# Shaping a minibinder against a plant glutaredoxin domain

The target was a glutaredoxin domain-containing protein from the malvids, and the sequence used may represent a single domain of it.

Target sequence: MEKISKLLEDKPVVIFSMTSCCMSHTIKSLISGYGANPTVYELDEMSNGSEIERALVELGCNPTVPAVFIGQQLIGGANQLMSLQVRNQLGSVLRRAGAIWI

Starting minibinder, 74 residues: SSSSPDAHKIILKLLKLMKILLEMNDDDDDDDDDETSPSGLSRREIEEQIRELYEQLPEADRRQFEDFYREVFG

Co-folded model of the target and the binder:
């Protein structure tokens, strides 16, 4: 948790991903479409990527990526983000976290 | 340049169509495939568009989307 908390500092939206993960690109695009600027960590390009991956597993992320944090809160993976979108809830979550202004 | 940009656009369209289906479910008991949405599309037409778009996805994205779709509607 402490390793992940440092990566979340001052970042309203954080996506943990791997460069091979197509769904992470979709989630990034979905959030960017609201005008947010998500920070993406590609774990397969980071030297401590395995440590972060294990921390995500301990938080209950399955599959481990994509893992999305909004306002320092674990939202979940692709299914959870897509669920917020189809239920018209994603915009308000982003707004409450200060990720978008409107 | 090959597959990723097209896949994400397809998924975004799928999410829009699912949103319409969920709005139809919220209004009535709309198991009837002849019911139309406020946009003028029937449930059947929306489900057909979903199937056509879904079949255009790469296999990995299809599996992920199918799982999500079943969580929402299954």
């Amino acid at each position: 948790m402490e390793k992940i908390s440092k990566l979340l500092e001052d970042k309203p939206v954080v996506i943990f991903s791997m460069t091979s993960c197509c769904m992470s690109h979709t989630i990034k695009s979905l959030i960017s479409g609201y005008g947010a600027n998500p920070t993406v960590y590609e774990l397969d390009e980071m030297s401590n990527g395995s440590e972060i991956e294990r921390a995500l597993v301990e938080l209950g992320c399955n599959p481990t990526v994509p893992a999305v944090f909004i306002g320092q809160q674990l939202i979940g993976g692709a299914n959870q983000l897509m669920s917020l979108q189809v239920r018209n809830q994603l915009g308000s979550v982003l707004r409450r976290a200060g990720a978008i202004w409107i | 340049s090959s597959s990723s940009p097209d896949a994400h656009k397809i998924i975004l369209k799928l999410l829009k169509l699912m949103k319409i289906l969920l709005e139809m479910n919220d209004d009535d008991d709309d198991d009837d495939d002849d019911e139309t949405s406020p946009s003028g599309l029937s449930r059947r037409e929306i489900e057909e568009q979903i199937r056509e778009l879904y079949e255009q996805l790469p296999e990995a994205d299809r599996r992920q989307f199918e799982d999500f779709y079943r969580e929402v509607f299954g």

The site comprised two mostly helical stretches of the target. One ran from the loop at T19, S20 and C21 through C22, M23, H25, T26, S29 and L30. The other included A78, N79, M82, S83, Q85, V86 and N88. All structures and outcomes here were computed, not measured.

On helix 1 of the starting binder, H8 lay against target H25 and T26, hydrogen bonding to the former. Binder I11 met target M23 and T26, L12 met L30, and L15 bridged L30, M82 and V86. Binder K19 and L22 rested on target V86, with K19 also hydrogen bonding to N88. From helix 3, Q64 touched target M23, and F68 covered N79, M82, S83 and V86.

Each round made changes to the incumbent, the best binder design up to that point.

## The surface around target L30, M82 and V86

In round 1, following L15->F + L22->F, the target was predicted to be bound far less well than by the incumbent. Both leucines had touched target V86, and the variant had no reliable placement. Phenylalanine preserved their hydrophobic character, so the trouble may have been fitting larger, rigid rings.

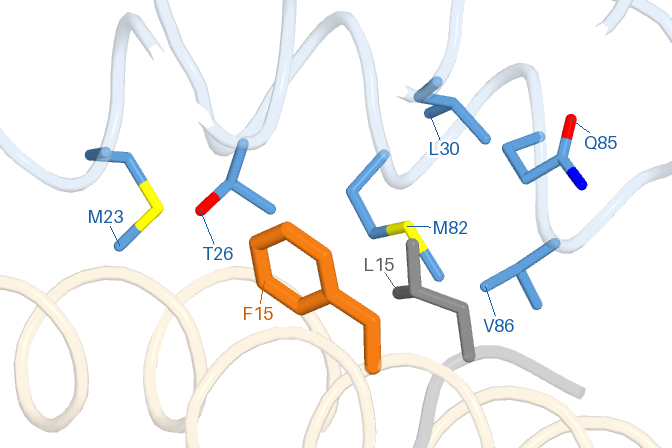
L15->F near target L30, M82 and V86, with the old side chain gray, the new one orange and target residues blue. In every panel, a dashed line is a polar contact in that particular model; the text goes by what most predictions agree on, which may be fewer bonds.

The round 2 variant, K19->N + F68->Q + E71->N + V72->W, was expected to show much weaker binding than the incumbent. Its position on the target was uncertain. Shortening K19 could have broken the hydrogen bond to target N88, while glutamine removed the ring covering M82 and V86. Binder E71 and V72 had only grazed the target.

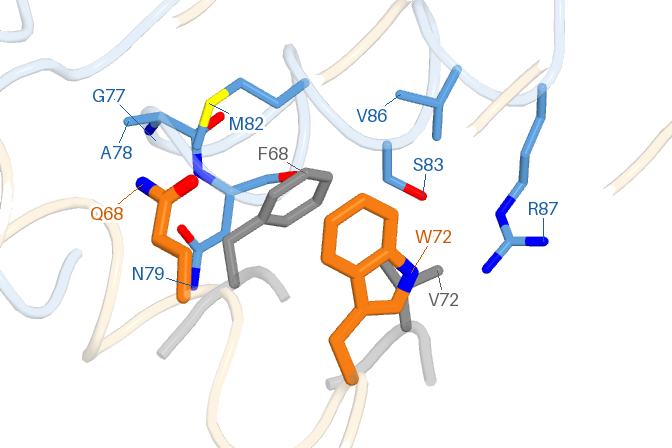
F68->Q + V72->W, overlaid on the earlier pose, near target N79, M82, V86 and R87.

For L12->D + L15->Q, in round 3, the prediction was a large decrease in binding. Both leucines had lain against target L30, and no dependable arrangement emerged without them. Burying charged or polar groups strips away their water, a cost this hydrophobic patch probably could not repay.

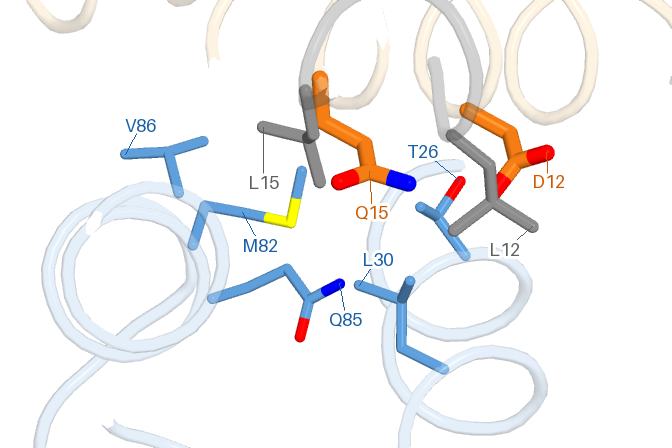
L12->D + L15->Q beside target T26, L30, M82 and V86.

Round 4, S4->D + L15->N + E71->M + V72->S, gave what was modelled as a far worse binder, with no trustworthy fit. Of the replaced residues, only L15 had been well engaged. A polar asparagine facing target L30, M82 and V86 was therefore a plausible cause, though not an isolated one.

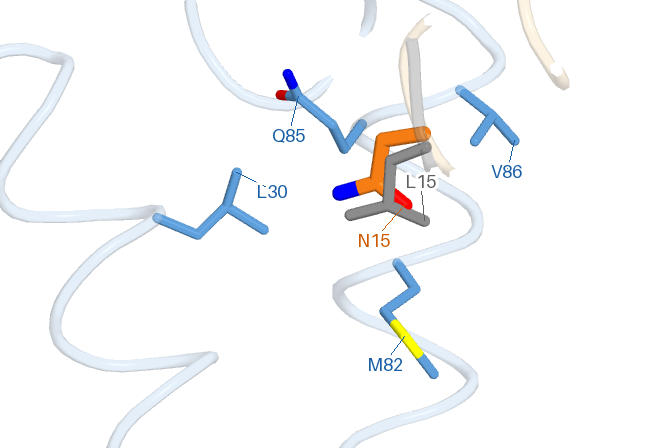
L15->N, overlaid on the earlier pose, with target L30, M82, Q85 and V86.

## Target C22, N79 and the hydrophobic centre

After S4->L + D67->Q in round 5, the target was predicted to be bound about as well as before. Neither original residue had a consistent partner. The new leucine reached target C22 and the glutamine brushed N79, but added contact brought no clear benefit, and the starting design stayed.

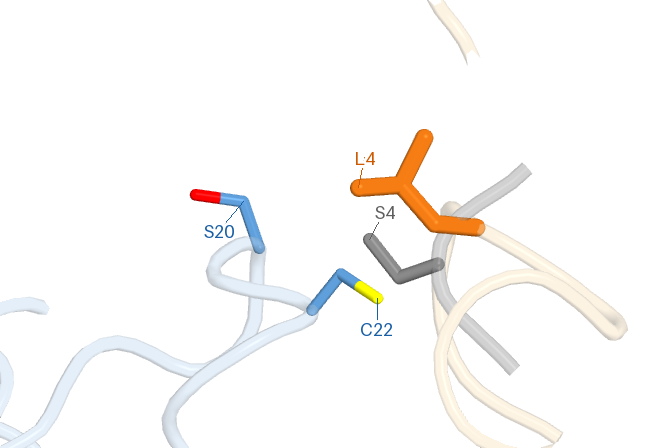
S4->L near target S20 and C22, with the old binder overlaid on the new pose.

Round 6's variant, K19->L + D61->I + F68->W + E71->F, was expected to bind far more weakly. It could not be placed with confidence. Leucine could not reproduce the lysine's hydrogen bond to target N88, and tryptophan may have been too bulky for the surface around M82 and S83. Extra hydrophobic bulk was evidently not enough.

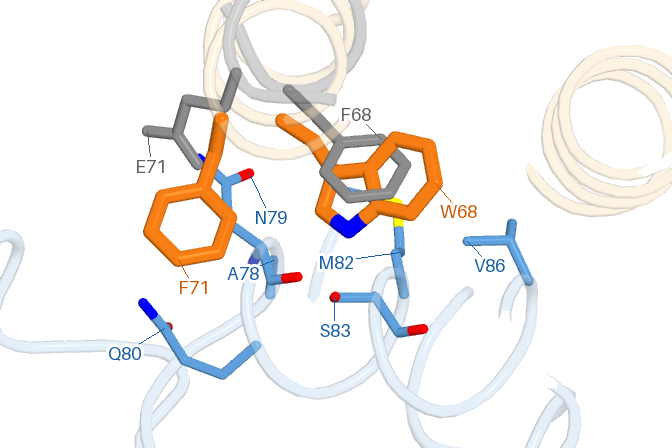
F68->W + E71->F, overlaid on the earlier pose, near target N79, M82, S83 and V86.

In round 7, the computed effect of F68->Y + V72->Q was a decrease in binding. Tyrosine added a hydroxyl to the ring that had covered target M82 and V86, while glutamine replaced a valine at the edge of target R87. The hydroxyl may have been hard to accommodate, but the complex was too uncertain to tell.

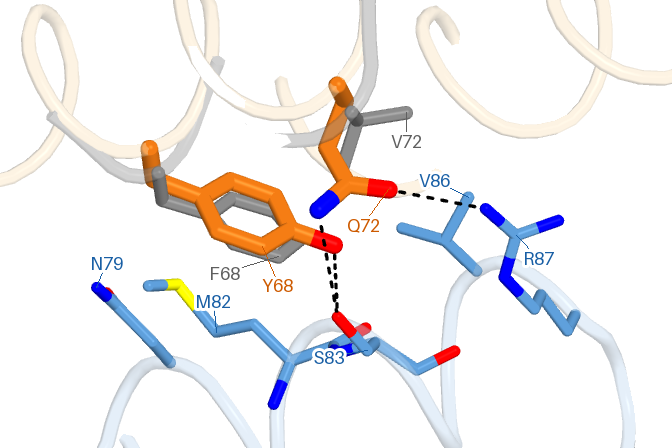
F68->Y + V72->Q beside target M82, S83, V86 and R87.

Round 8, L12->W + L15->M, yielded a predicted worse binder. Tryptophan still met target L30, and methionine kept L30, M82 and V86 while adding Q85. These contacts did not explain the decline, and the starting design remained the incumbent.

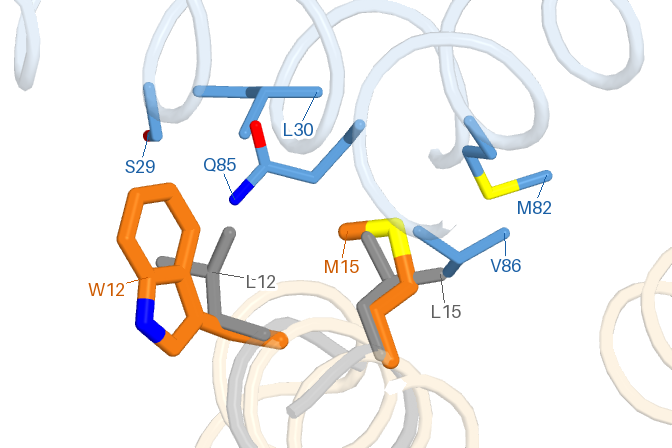
L12->W + L15->M with target L30, M82, Q85 and V86.

## From the target's cysteines across to V86

Following S2->L + D61->P in round 9, the target was predicted to be bound better, and both changes were carried forward. Binder position 2, in a loop, had no lasting contact either way. P61 settled against target C22, which the aspartate had only skimmed, while binder L15 lost target L30. A nonpolar ring may have suited the cysteine better than a carboxylate, although neither change was tested alone.

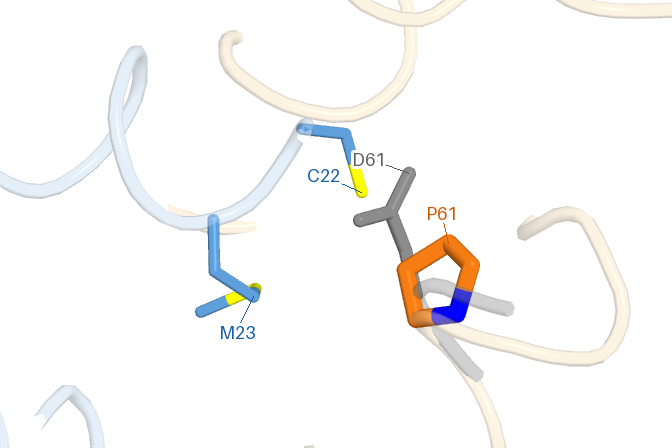
D61->P next to target C22 and M23.

The L22->V + F68->L variant of round 10 was expected to show weaker binding than the new incumbent. V22 scarcely reached target V86, and L68 lost it while keeping N79, M82 and S83. Binder P61 also left target C22. Gains elsewhere, including binder M18 on target V86 and a hydrogen bond from binder H8 to target T26, apparently did not compensate.

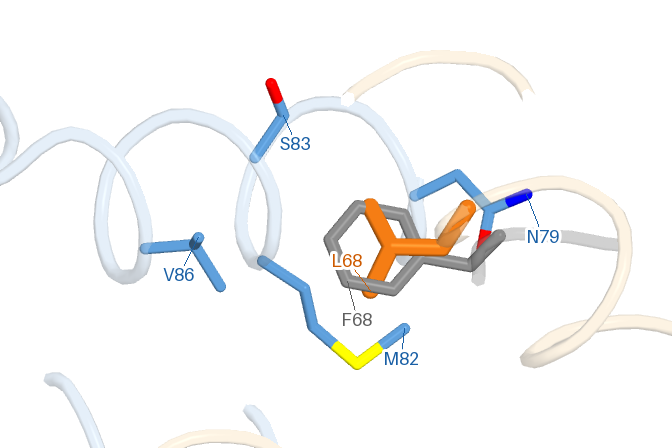
F68->L facing target N79, M82, S83 and V86.

For round 11's H8->V + L15->V + F65->M + D67->E, the prediction was an increase in binding, and the variant became the incumbent. H8 had by then lain against target T26 and S29, whereas V8 met C22, H25 and T26. V15 kept target M82 and exchanged V86 for Q85. M65 reached target M82, where the phenylalanine had made no regular contact.

Position 67 stayed unengaged, and binder Q64 lost a hydrogen bond to target N79. Smaller side chains on helix 1 and a flexible methionine on helix 3 may have let the surfaces fit more closely, but the credit belonged to the set.

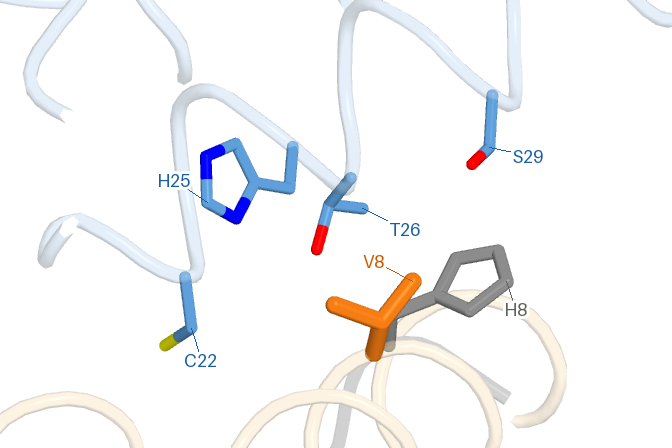
H8->V among target C22, H25, T26 and S29.

Round 12, S4->M + L22->V, produced a better binder in the modelling, and both changes were kept. Serine had only brushed target C22 and H25, but methionine lay along S20, C21, C22 and H25. V22 held on to target V86, while binder P61 lost target C22. The long, nonpolar methionine seemed the likelier contributor, since it reached a loop that leucine had not engaged in round 5, albeit on a different incumbent.

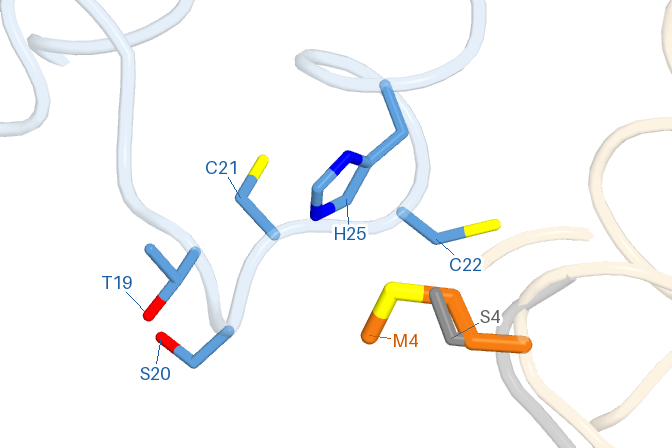
S4->M beside target S20, C21, C22 and H25.

## The target helices bearing M23, T26 and M82

After I11->S + L12->W + F68->N + E71->Y in round 13, the target was predicted to be bound far more poorly. No reliable complex emerged. Small polar residues probably forfeited the packing of I11 on target M23 and T26 and of F68 around target M82. The changes also removed E71, which in this incumbent hydrogen bonded to target N79.

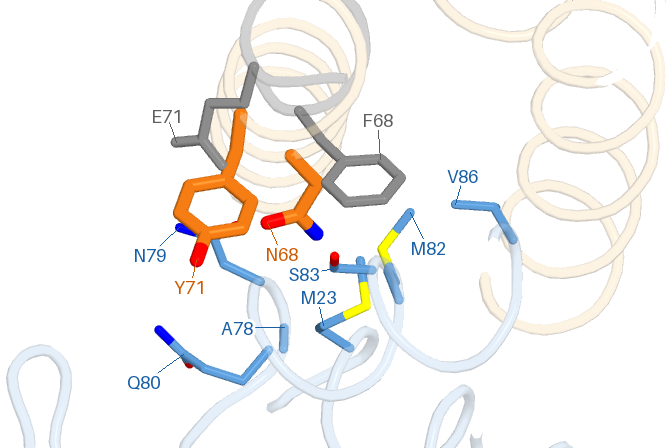
F68->N + E71->Y near target N79, M82, S83 and V86.

Round 14's variant, V8->Y + L12->F + V22->I + E71->R, was expected to bind much more weakly, and its placement was unresolved. V8 and L12 had both touched target T26, so aromatic rings there may have crowded that helix. Arginine also reversed the charge of the residue that had bonded to target N79.

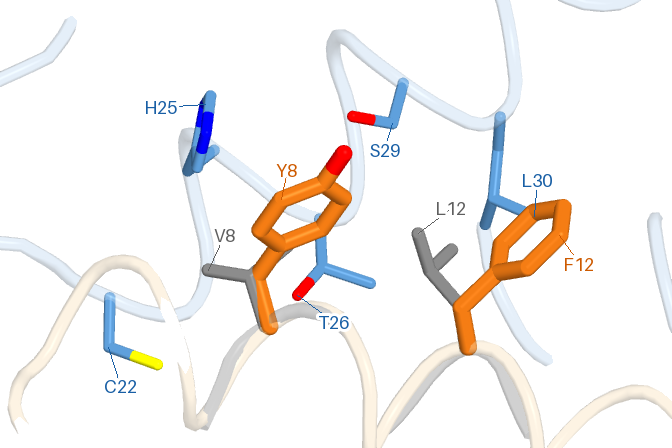
V8->Y + L12->F with target H25, T26, S29 and L30.

In round 15, the computed effect of I11->A + F68->L was reduced binding. Alanine kept target T26 but lost M23, and leucine again fell short of V86. The bond from binder E71 to target N79 also disappeared. Binder M65 and M18 picked up target M23 and V86 respectively, seemingly without making up the difference.

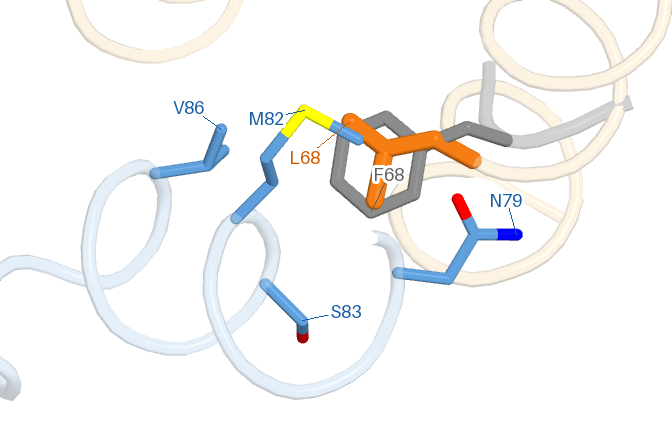
F68->L against target N79, M82, S83 and V86.

Round 16, V15->R + V72->A, gave a predicted far worse binder with no convincing position on the target. V15 had sat against target M82 and Q85, where a long, charged arginine was probably hard to bury. Alanine also trimmed a valine that had come to rest on target V86.

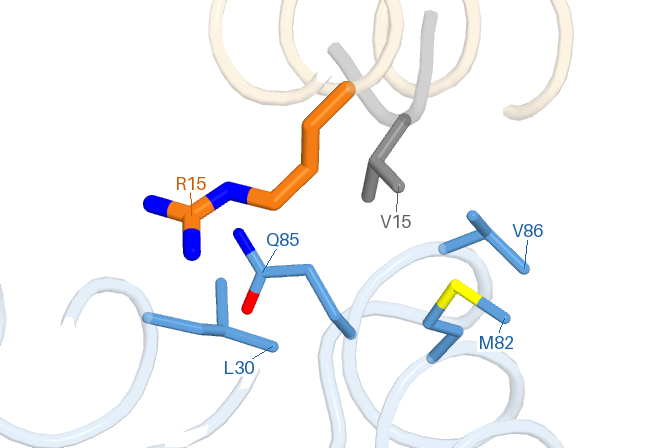
V15->R, overlaid on the earlier pose, near target L30, M82, Q85 and V86.

Following I11->A + Q64->M in round 17, the target was predicted to be bound about as well as by the incumbent, which stayed. A11 again lost target M23, but M64 kept that contact and added A78. Binder P61 and M65 also closed on target M23, while V72 left target V86. This nonpolar cover may have offset the shortened side chain at position 11.

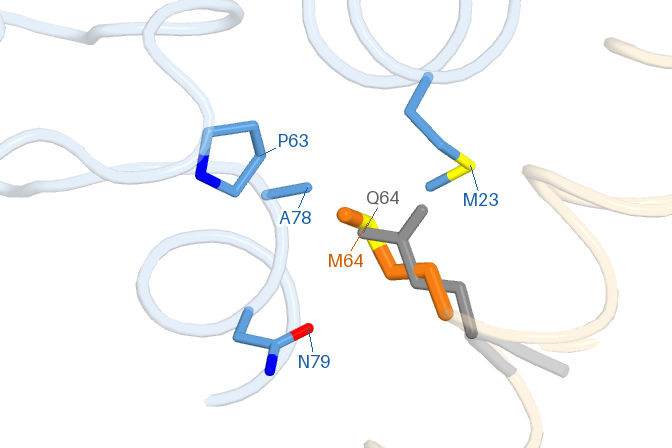
Q64->M beside target M23, A78 and N79.

The round 18 variant, I11->A + V22->I + Q64->L + E71->Y, was expected to show weaker binding. I22 and L64 kept their respective target partners, V86 and M23, while A11 lost M23. Tyrosine leaned on target N79 without the glutamate's hydrogen bond, and packing was lost between binder K19 and target N88 and between binder V72 and target V86. These losses may have added up.

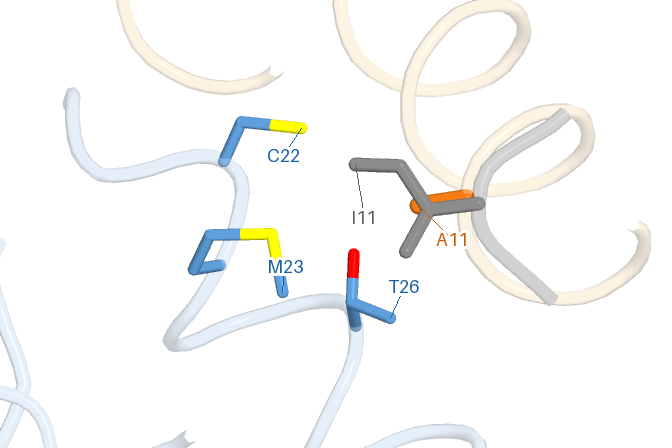
I11->A near target C22, M23 and T26.

## The interface as a whole

The best design came from round 12 and was predicted to bind far better than the start. It carried S2->L + S4->M + H8->V + L15->V + L22->V + D61->P + F65->M + D67->E.

Final sequence: SLSMPDAVKIILKLVKLMKILVEMNDDDDDDDDDETSPSGLSRREIEEQIRELYEQLPEAPRRQMEEFYREVFG

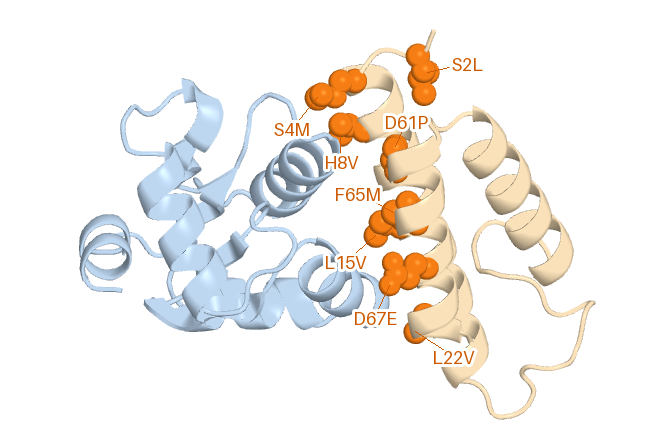
The final complex, with the target pale blue, the binder pale orange and side chains that differ from the start as orange spheres.

On binder helix 1, the predictions favored a nonpolar, nonaromatic face: methionine at 4 by the target's cysteines, valine at 8 against H25 and T26, isoleucine at 11 on M23 and T26, leucine at 12 on T26 and L30, and a compact valine at 15 against M82 and Q85. Lysine at 19 supplied a hydrogen bond to target N88, and valine sufficed at 22 to reach V86.

On helix 3, they favored phenylalanine at 68, spanning target N79 to V86, supported by methionine at 65 on M82, glutamate at 71 bonding to N79, and valine at 72 on V86. Glutamine at 64 covered target M23, and methionine there was tolerated alongside alanine at 11. Binder L2, P61 and E67 were carried along without steady contacts in the final complex.

The predictions argued against polar, charged or aromatic residues at binder positions 12 and 15, and against replacing F68 or K19. Every such variant fared worse, although each carried several changes, so these were recurring patterns rather than isolated effects.